# Nanobody variants against the GTPase EngC

Target, the GTPase EngC from Catenulispora (possibly a single domain): MGSQRLRALGWTEGHEKAFAVLQEAAGADLIPALVTEAGDGGCTAESATGALRATYGPNLLLSMAADPLRRPLTEDWIAVRRWPDGRATAEAILSRRVTLMRQEPSR

Starting nanobody, numbered sequentially rather than by an antibody scheme: QVQLVESGGGLVQAEGSLRLSCLVSGDTFDFFYMGWYRQAPGKQREFVARIGMTDYTTYADSVRGRFTISKDNSKKTLYLQMGSLQPEDTAVYYCRLQDDFTYWGQGTQVTVSS

Modelled complex:
Amino acid sequence: MGSQRLRALGWTEGHEKAFAVLQEAAGADLIPALVTEAGDGGCTAESATGALRATYGPNLLLSMAADPLRRPLTEDWIAVRRWPDGRATAEAILSRRVTLMRQEPSR
Amino acid sequence: QVQLVESGGGLVQAEGSLRLSCLVSGDTFDFFYMGWYRQAPGKQREFVARIGMTDYTTYADSVRGRFTISKDNSKKTLYLQMGSLQPEDTAVYYCRLQDDFTYWGQGTQVTVSS
């Protein structure tokens, strides 16, 4: 049920390579998730074990402040940190289709 | 419930080979990362090798070309084939599995004599 779910959602080798780099650099275990709904304060995403709600972590917030196009969007894969109190934070976006080729949100 | 049992460690002379096994018990062998870490006396635990759910493998620079990670889904077993072993490879080797949670084995000792 776990990693088979991520493959069914579209997990690729490219995502795996990007995630490995983030995991290597992180001071905590990360999990991958696919964004299903995104808003200003956080997002809902699908992990290996089900849906989760994540707020935006500090590094992601800094990235979004520098460039608003770096906010998580629906169908982005993100790296999520889960905290002992049950909170989850989105730490990074793994990959995205090139935004300059697709600037309309309706796509 | 997931339980991990490492085996295959032991004493080997330099330039020798060992194969470590990590048998996974429980309902599933479906993790997005499976890997090996090691800890030498007085040092921090360090990454050795990882295999992901797409079978993409990653190795620490110190072991690349000498070690091979693999898995056998039907046996629910993760392997580390270690070749050209050197005294610097002496450590306790730990199996690590990850889905939304992380699972560690208790470790198996590898000792390489010169």
């Amino acid at each position: 049920m776990g990693s088979q779910r991520l493959r069914a959602l579209g997990w690729t080798e490219g995502h795996e390579k990007a995630f490995a780099v983030l995991q290597e650099a992180a001071g905590a275990d990360l999990i991958p998730a696919l964004v299903t709904e995104a808003g200003d304060g956080g997002c809902t995403a699908e992990s290996a074990t089900g849906a989760l709600r994540a707020t935006y972590g500090p590094n992601l917030l800094l990235s979004m402040a520098a460039d608003p196009l770096r906010r998580p969007l629906t169908e982005d894969w993100i790296a999520v940190r889960r905290w002992p109190d049950g909170r989850a934070t989105a730490e990074a976006i793994l990959s995205r289709r090139v935004t300059l080729m697709r600037q309309e949100p309706s796509r | 419930q997931v339980q991990l049992v490492e085996s295959g460690g032991g004493l080997v002379q330099a330039e020798g080979s060992l194969r470590l096994s990590c048998l996974v018990s429980g309902d599933t062998f479906d993790f997005f990362y499976m890997g090996w870490y090691r800890q030498a006396p007085g040092k921090q635990r360090e990454f050795v090798a990882r295999i992901g759910m797409t079978d993409y493998t990653t190795y620490a620079d110190s072991v690349r070309g000498r070690f091979t990670i693999s898995k056998d889904n039907s046996k629910k077993t993760l392997y580390l084939q270690m070749g050209s072993l050197q005294p610097e490879d002496t450590a306790v080797y730990y199996c690590r599995l990850q889905d939304d949670f992380t699972y560690w084995g208790q470790g198996t000792q590898v000792t390489v004599s010169s």

All structures and outcomes below came from computational prediction, and no binding was measured.

## 1. Phe101Glu

For the Phe101Glu variant, predicted binding to the target persisted essentially unchanged. In the binder's CDR3, Phe101 had rested against target Arg82. Glutamate formed a salt bridge with that arginine instead, and the backbone of binder Asp100 also hydrogen-bonded to it. The charge pair apparently only made up for the lost ring contact, and the starting design remained the reference.

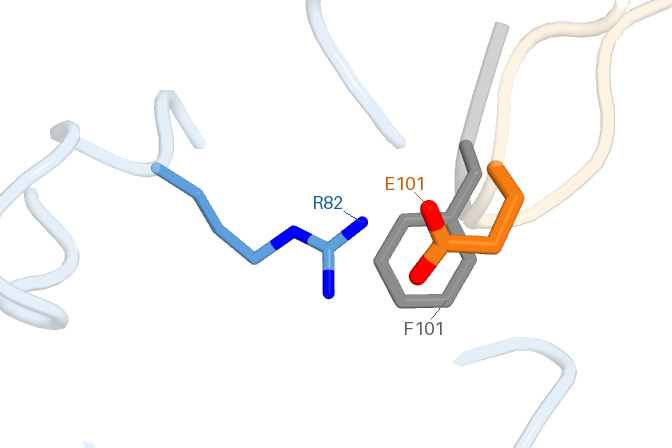
Phe101Glu beside target Arg82, with the old side chain in gray, the new one in orange and target residues in blue. The close-ups each come from a single predicted structure, whose polar contacts are dashed; the text follows the consensus of the predictions, so the two can differ.

## 2. Met53Leu

In the model, the Met53Leu variant seemed to bind more strongly than the reference. This CDR2 methionine had nestled among target Ser3, Leu6, Arg7 and Trp11. Leucine kept those neighbors and added Gln4, while its backbone retained a hydrogen bond to target Glu16 and lost one to Arg7. Elsewhere, the backbones of binder Phe32 and Asp100 gained bonds to target Ser3 and Arg82, respectively, and binder Asp30 lost one to Ser3. A branched, less flexible hydrophobic side chain may have fitted this niche more snugly. The variant became the reference.

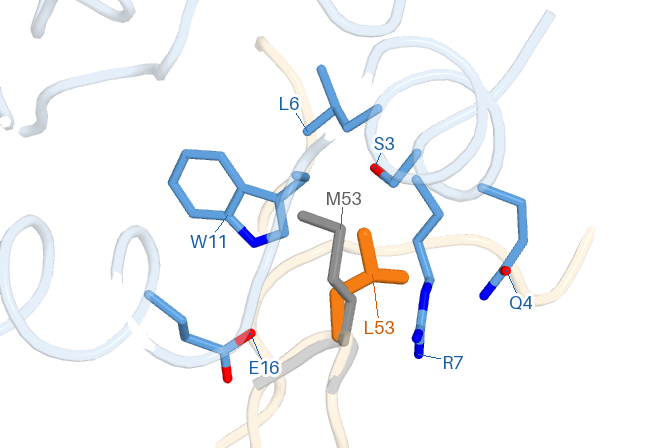
Met53Leu among target Ser3, Gln4, Leu6, Arg7, Trp11 and Glu16.

## 3. Phe31Ile + Phe101Asp

When it came to Phe31Ile + Phe101Asp, predicted binding got worse. Binder Phe31, in CDR1, had only grazed target Ser3. With isoleucine there, the backbone hydrogen-bonded to Ser3, but neighboring Phe32 lost its own bond to that residue, and binder Asp30 lost contact with target Gly2. Asp101 exchanged ring packing for a salt bridge with target Arg82. Either mutation could have caused the decline, and neither was kept.

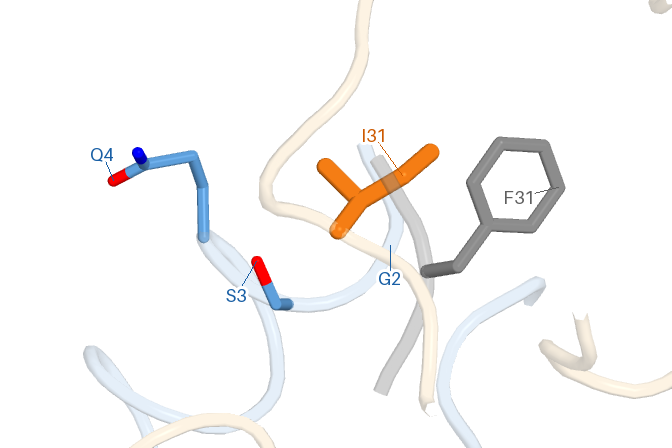
Phe31Ile near target Gly2, Ser3 and Gln4.

## 4. Phe101Val

For the Phe101Val variant, modelled binding deteriorated. Valine made no lasting contact with the target, and the backbone bond from binder Asp100 to target Arg82 disappeared. Valine was probably too short to cover the arginine as the ring had, and it had no charge to offer in exchange. The reference kept Phe101.

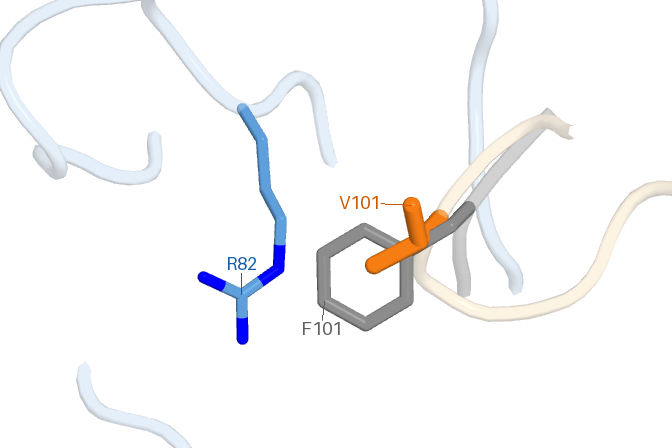
Phe101Val beside target Arg82.

## 5. Phe32Trp + Met53Leu's replacement, Leu53Phe

The Phe32Trp + Leu53Phe variant appeared, by prediction, to bind less strongly than the reference. In CDR1, Phe32 had occupied a hydrophobic patch of target Leu6, Phe19, Ile31 and Pro32. Tryptophan lost Ile31 and touched Ser3 without the former backbone bond. At binder position 53, phenylalanine gave up leucine's contacts with target Gln4 and Leu6. The larger rings may have crowded their adjacent sites, though their effects could not be separated. Both were dropped.

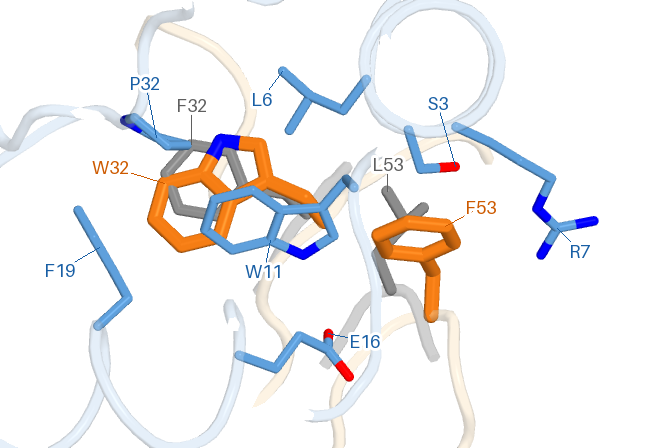
Phe32Trp + Leu53Phe with target Ser3, Leu6, Arg7, Trp11, Glu16, Phe19 and Pro32.

## 6. Asp99Pro

With Asp99Pro, computed binding got worse. This CDR3 aspartate had only brushed target Ser3 and Ile31, and proline merely brushed Ile31. The larger changes lay elsewhere: despite some new contacts, binder Asp30, Phe32 and Asp100 lost hydrogen bonds to target Gln4, Ser3 and Arg82, respectively. Proline restricts the backbone, so it may have shifted the loop and its neighbors. The reference stood.

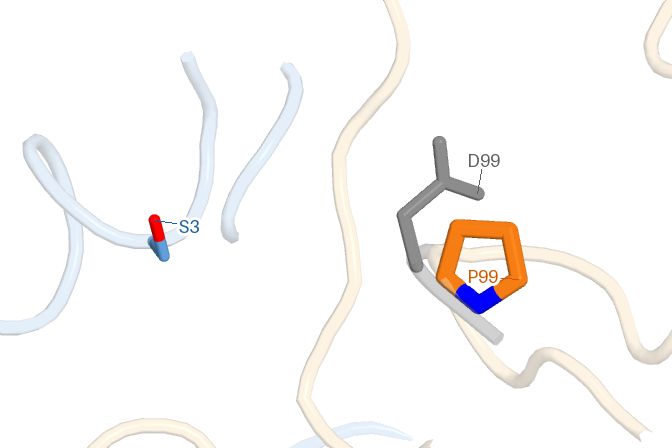
Asp99Pro near target Ser3.

## 7. Asp30Gln + Gly52Lys

For the Asp30Gln + Gly52Lys variant, predicted binding deteriorated sharply. No reliable bound arrangement emerged, so the new contacts could not be read. In CDR1, Asp30 had hydrogen-bonded to the backbone of target Ser3 and Gln4, as aspartates often do at the start of a helix. In CDR2, Gly52 had lain near target Glu16. Losing the helix cap or forcing lysine into a glycine-sized space could each explain the result. The pair was discarded.

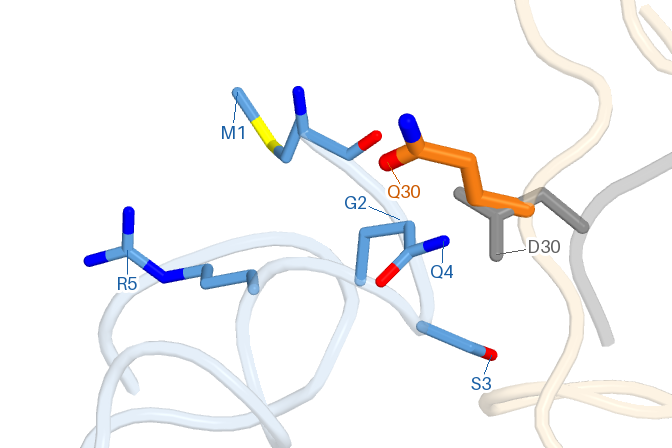
Asp30Gln with target Met1, Gly2, Ser3, Gln4 and Arg5.

## 8. Thr54Glu

The Thr54Glu variant seemed to bind far less strongly than the reference in the prediction. This CDR2 threonine had sat against target Glu13 and Glu16, bonding to Glu16 through both side chain and backbone. Glutamate abandoned these contacts for a salt bridge with target Arg7. CDR1 contacts shifted too, with binder Phe32 leaving target Phe19. Repulsion from the two target glutamates likely outweighed the new charge pair, and Thr54 stayed.

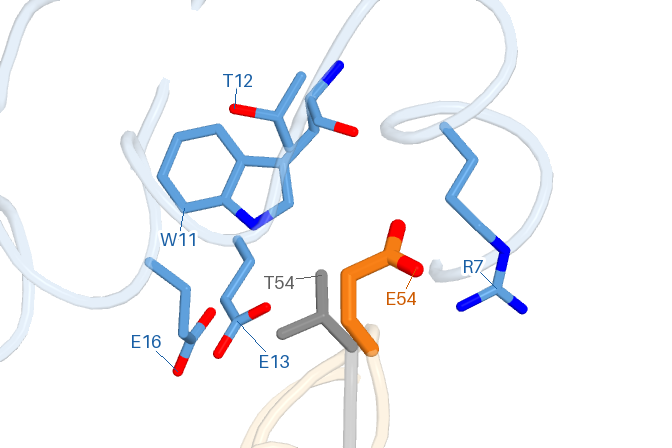
Thr54Glu with target Arg7, Trp11, Thr12, Glu13 and Glu16.

## 9. Phe32Arg

When it came to Phe32Arg, modelled binding got much worse. Arginine still touched target Leu6 and Pro32, but lost Phe19, Ile31 and the backbone bond to Ser3. Placing a charge in this hydrophobic patch probably cost both aromatic packing and the energy of shedding water. The mutation was not kept.

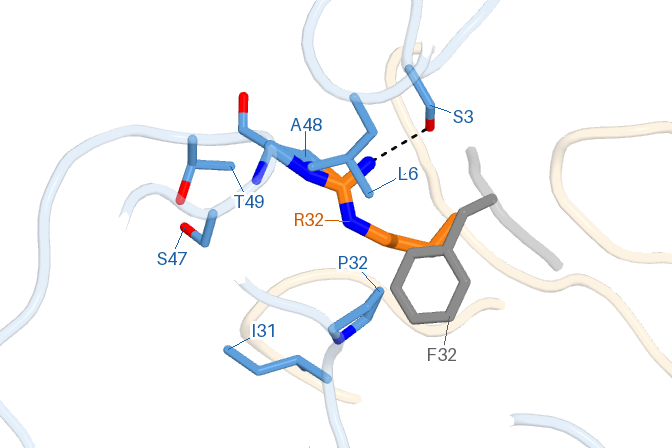
Phe32Arg with target Ser3, Leu6, Ile31, Pro32 and Thr49.

## 10. Tyr56Trp + Phe101Tyr

For the Tyr56Trp + Phe101Tyr variant, predicted binding improved. In CDR2, Tyr56 had leaned on target Lys17, whereas tryptophan spanned Glu13, Glu16 and Lys17. Nearby, binder Thr54 gained contact with target Thr12. Tyr101 hydrogen-bonded to target Arg82, where phenylalanine had only packed. The broad indole plausibly covered more of the helix's long side chains, and tyrosine offered arginine a polar partner, but neither could be credited alone. Both entered the reference.

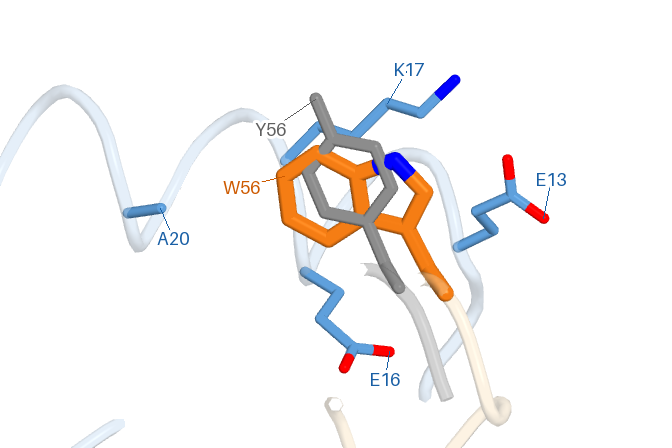
Tyr56Trp against target Glu13, Glu16, Lys17 and Ala20.

## 11. Asp30Asn + Thr102Leu

The Asp30Asn + Thr102Leu variant was predicted to bind far less strongly than the reference. Asn30 stayed near the target's N-terminus, but its side chain bonded to the backbone of Met1 and Gln4 instead of Ser3 and Gln4. In CDR3, Thr102 had hydrogen-bonded to target Asp29, which leucine hardly reached. A neutral amide may have capped the helix less well, and leucine had no hydroxyl for the aspartate. Either loss could have dominated, and both mutations were set aside.

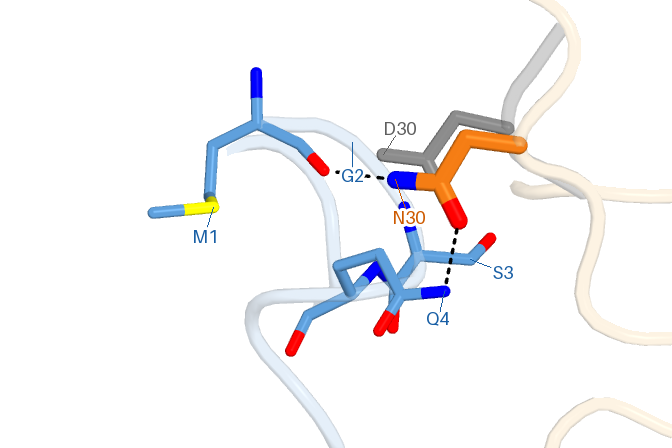
Asp30Asn with target Met1, Gly2, Ser3 and Gln4.

## 12. Asp100Glu

With Asp100Glu, computed binding got worse. Binder Asp100 had lain against target Ile31 and Thr49, hydrogen-bonding to Ser47 and to the side chain and backbone of Thr49. The longer glutamate formed a salt bridge with target Arg82 and still touched Thr49, but lost those bonds. Binder Tyr33 also shifted from target Glu16 toward Glu24. Because the charge was unchanged, aspartate's shorter reach seemed to matter, and it was retained.

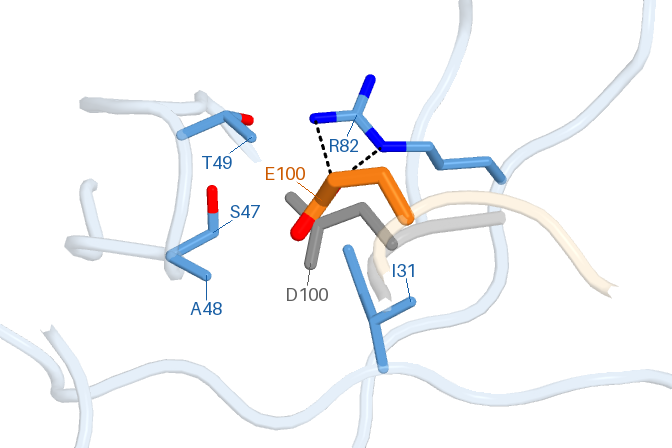
Asp100Glu with target Ile31, Ser47, Thr49 and Arg82.

## 13. Asp100Tyr

For the Asp100Tyr variant, predicted binding deteriorated markedly. The ring lay against target Ile31, Thr49 and Arg82, and the backbone bonded to Arg82, but the hydrogen bonds to Ser47 and Thr49 were gone. Binder Tyr33 also lost its bonds to the backbone of target Glu16 and Ala20. Extra bulk apparently could not replace a short, well-placed carboxylate. The reference was unchanged.

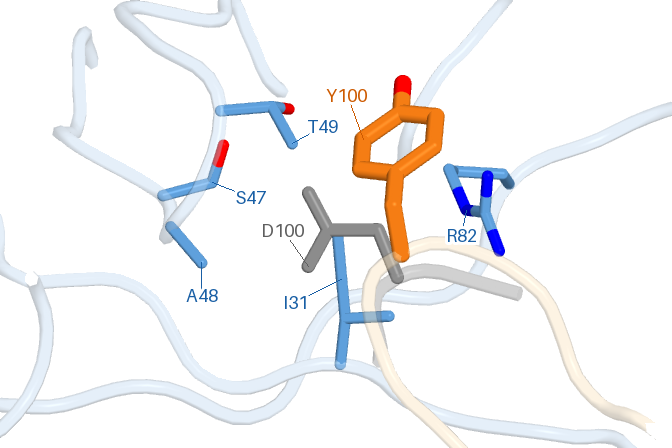
Asp100Tyr with target Ile31, Ser47, Thr49 and Arg82.

## 14. Asp30Arg + Arg50Lys

In the model, the Asp30Arg + Arg50Lys variant seemed to bind far less strongly than the reference. It settled into no dependable pose. Binder Arg50, in CDR2, had only skimmed target Ala20, and lysine preserved its charge. Reversing the charge at binder position 30, beside the partially positive start of a target helix, was the likelier culprit, although this was not tested alone. Neither mutation was kept.

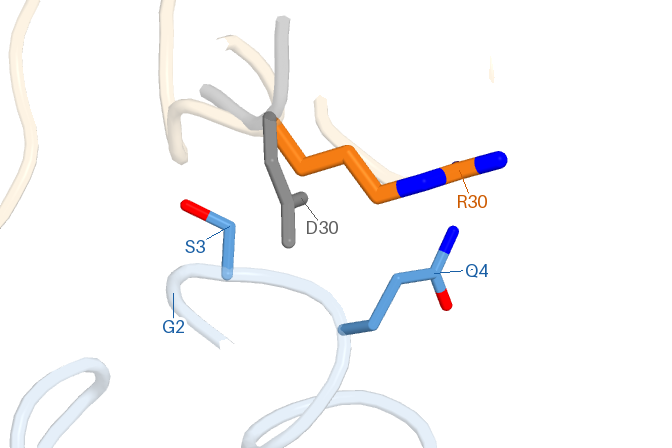
Asp30Arg near target Gly2, Ser3 and Gln4.

## 15. Asp30Leu + Gly52Tyr

When it came to Asp30Leu + Gly52Tyr, predicted binding got much worse. The model could not place the binder with confidence. Leucine's side chain could not reproduce Asp30's bonds to target Ser3 and Gln4, while tyrosine added a ring where the backbone of Gly52 had bonded to target Glu16. Lost bonds, crowding or both may have been responsible, and the reference stood.

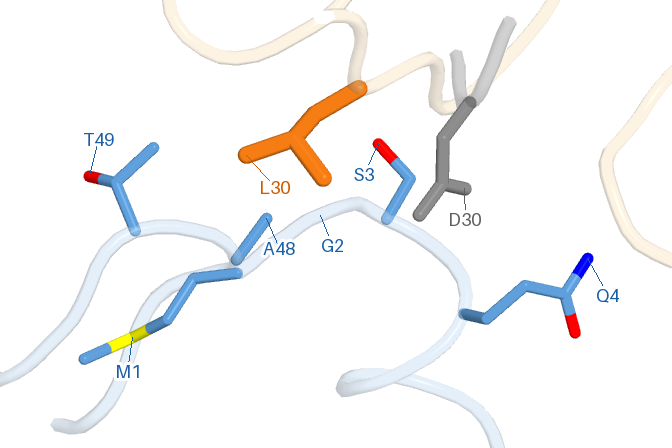
Asp30Leu, laid onto the earlier design's pose, with target Gly2, Ser3, Gln4, Ala48 and Thr49.

## 16. Phe31Tyr + Gly52Ser

For the Phe31Tyr + Gly52Ser variant, modelled binding deteriorated. Binder Tyr31 only grazed target Ser3, as phenylalanine had. Ser52 pressed against target Glu16 and bonded to it through its side chain, replacing glycine's backbone bond, while binder Tyr33 lost its hold on Glu16. Even a small side chain at position 52 may have disturbed this close approach, though the pairing left that uncertain. The variant was dropped.

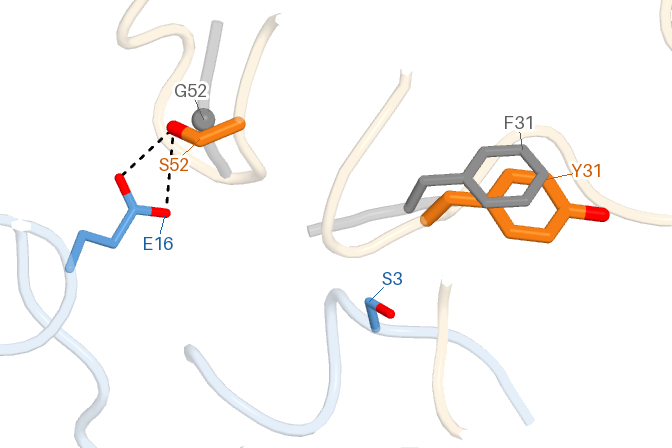
Gly52Ser + Phe31Tyr with target Ser3 and Glu16.

## 17. Phe31Tyr + Tyr33Phe

The Phe31Tyr + Tyr33Phe variant appeared, by prediction, to bind more strongly than the reference. Tyr31 again made only glancing contact with target Ser3. In CDR1, Phe33 kept tyrosine's packing against target Glu16, Phe19 and Ala20, without the hydroxyl's bonds to the backbone of Glu16 and Ala20. No new contact explained the gain. Burying that hydroxyl may have cost more than its bonds returned, but Tyr31 could also have contributed. Both mutations were carried forward.

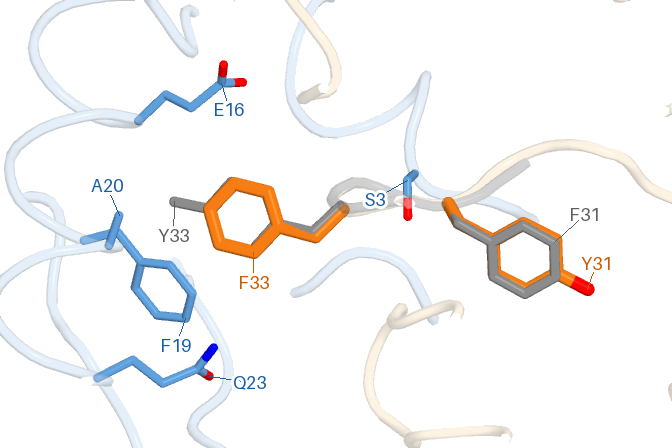
Tyr33Phe + Phe31Tyr with target Ser3, Glu16, Phe19, Ala20 and Gln23.

## 18. Phe32Tyr + Trp56Tyr

With Phe32Tyr + Trp56Tyr, computed binding got much worse. Binder Tyr32 kept target Ser3, Leu6 and Pro32 but lost Phe19. Binder Tyr56 no longer reached target Glu16, and Thr54 lost its contacts with target Thr12 and Glu13. A new salt bridge from binder Arg50 to target Glu24 did not compensate. A hydroxyl in the hydrophobic patch and a smaller ring on the helix may both have hurt, and neither was kept.

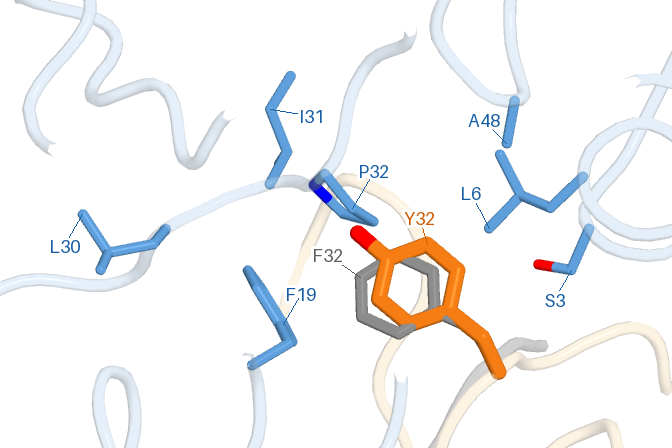
Phe32Tyr with target Ser3, Leu6, Phe19, Ile31 and Pro32.

## The final design and what the target favors

The best design was variant 17, which carried Phe31Tyr + Tyr33Phe + Met53Leu + Tyr56Trp + Phe101Tyr. It was predicted to bind far better than the starting nanobody, with a confidently modelled interface.

Final sequence: QVQLVESGGGLVQAEGSLRLSCLVSGDTFDYFFMGWYRQAPGKQREFVARIGLTDWTTYADSVRGRFTISKDNSKKTLYLQMGSLQPEDTAVYYCRLQDDYTYWGQGTQVTVSS

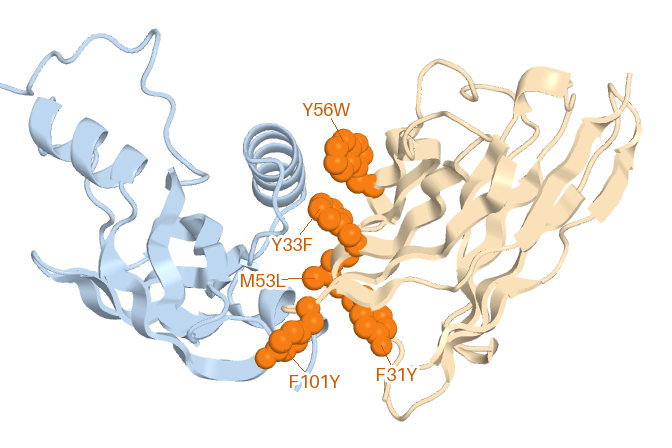
The final complex, with the target in pale blue, the binder in pale orange and side chains that differ from the start as orange spheres.

The predictions favored hydrophobic side chains of the right size at the center: binder Phe32 against target Leu6, Phe19 and Pro32, and binder Leu53 against target Leu6, Arg7 and Trp11. Along the target helix from Glu13 to Ala20, they favored the binder's aromatic Phe33 and Trp56, a small neutral hydroxyl at Thr54, and no side chain at Gly52. Binder position 101 suited an aromatic ring against target Arg82, although glutamate was tolerated.

Short polar groups held the edges. The best design kept binder Asp30 at the helix start formed by target Ser3 and Gln4, and binder Asp100 on target Ser47 and Thr49. Binder Arg96 and Thr102 engaged target Asp29, while binder Gln98 bonded to target Gln23 and Leu30. The preferences at binder positions 30, 33, 52, 56 and 102 rested on paired mutations, and positions 96 and 98 were never varied.

In the binder, the predictions argued against a positive charge at 32, an acid at 54, proline at 99, a longer side chain at 100 and a small aliphatic one at 101. They also gave no support to new salt bridges gained at the expense of existing packing or hydrogen bonds.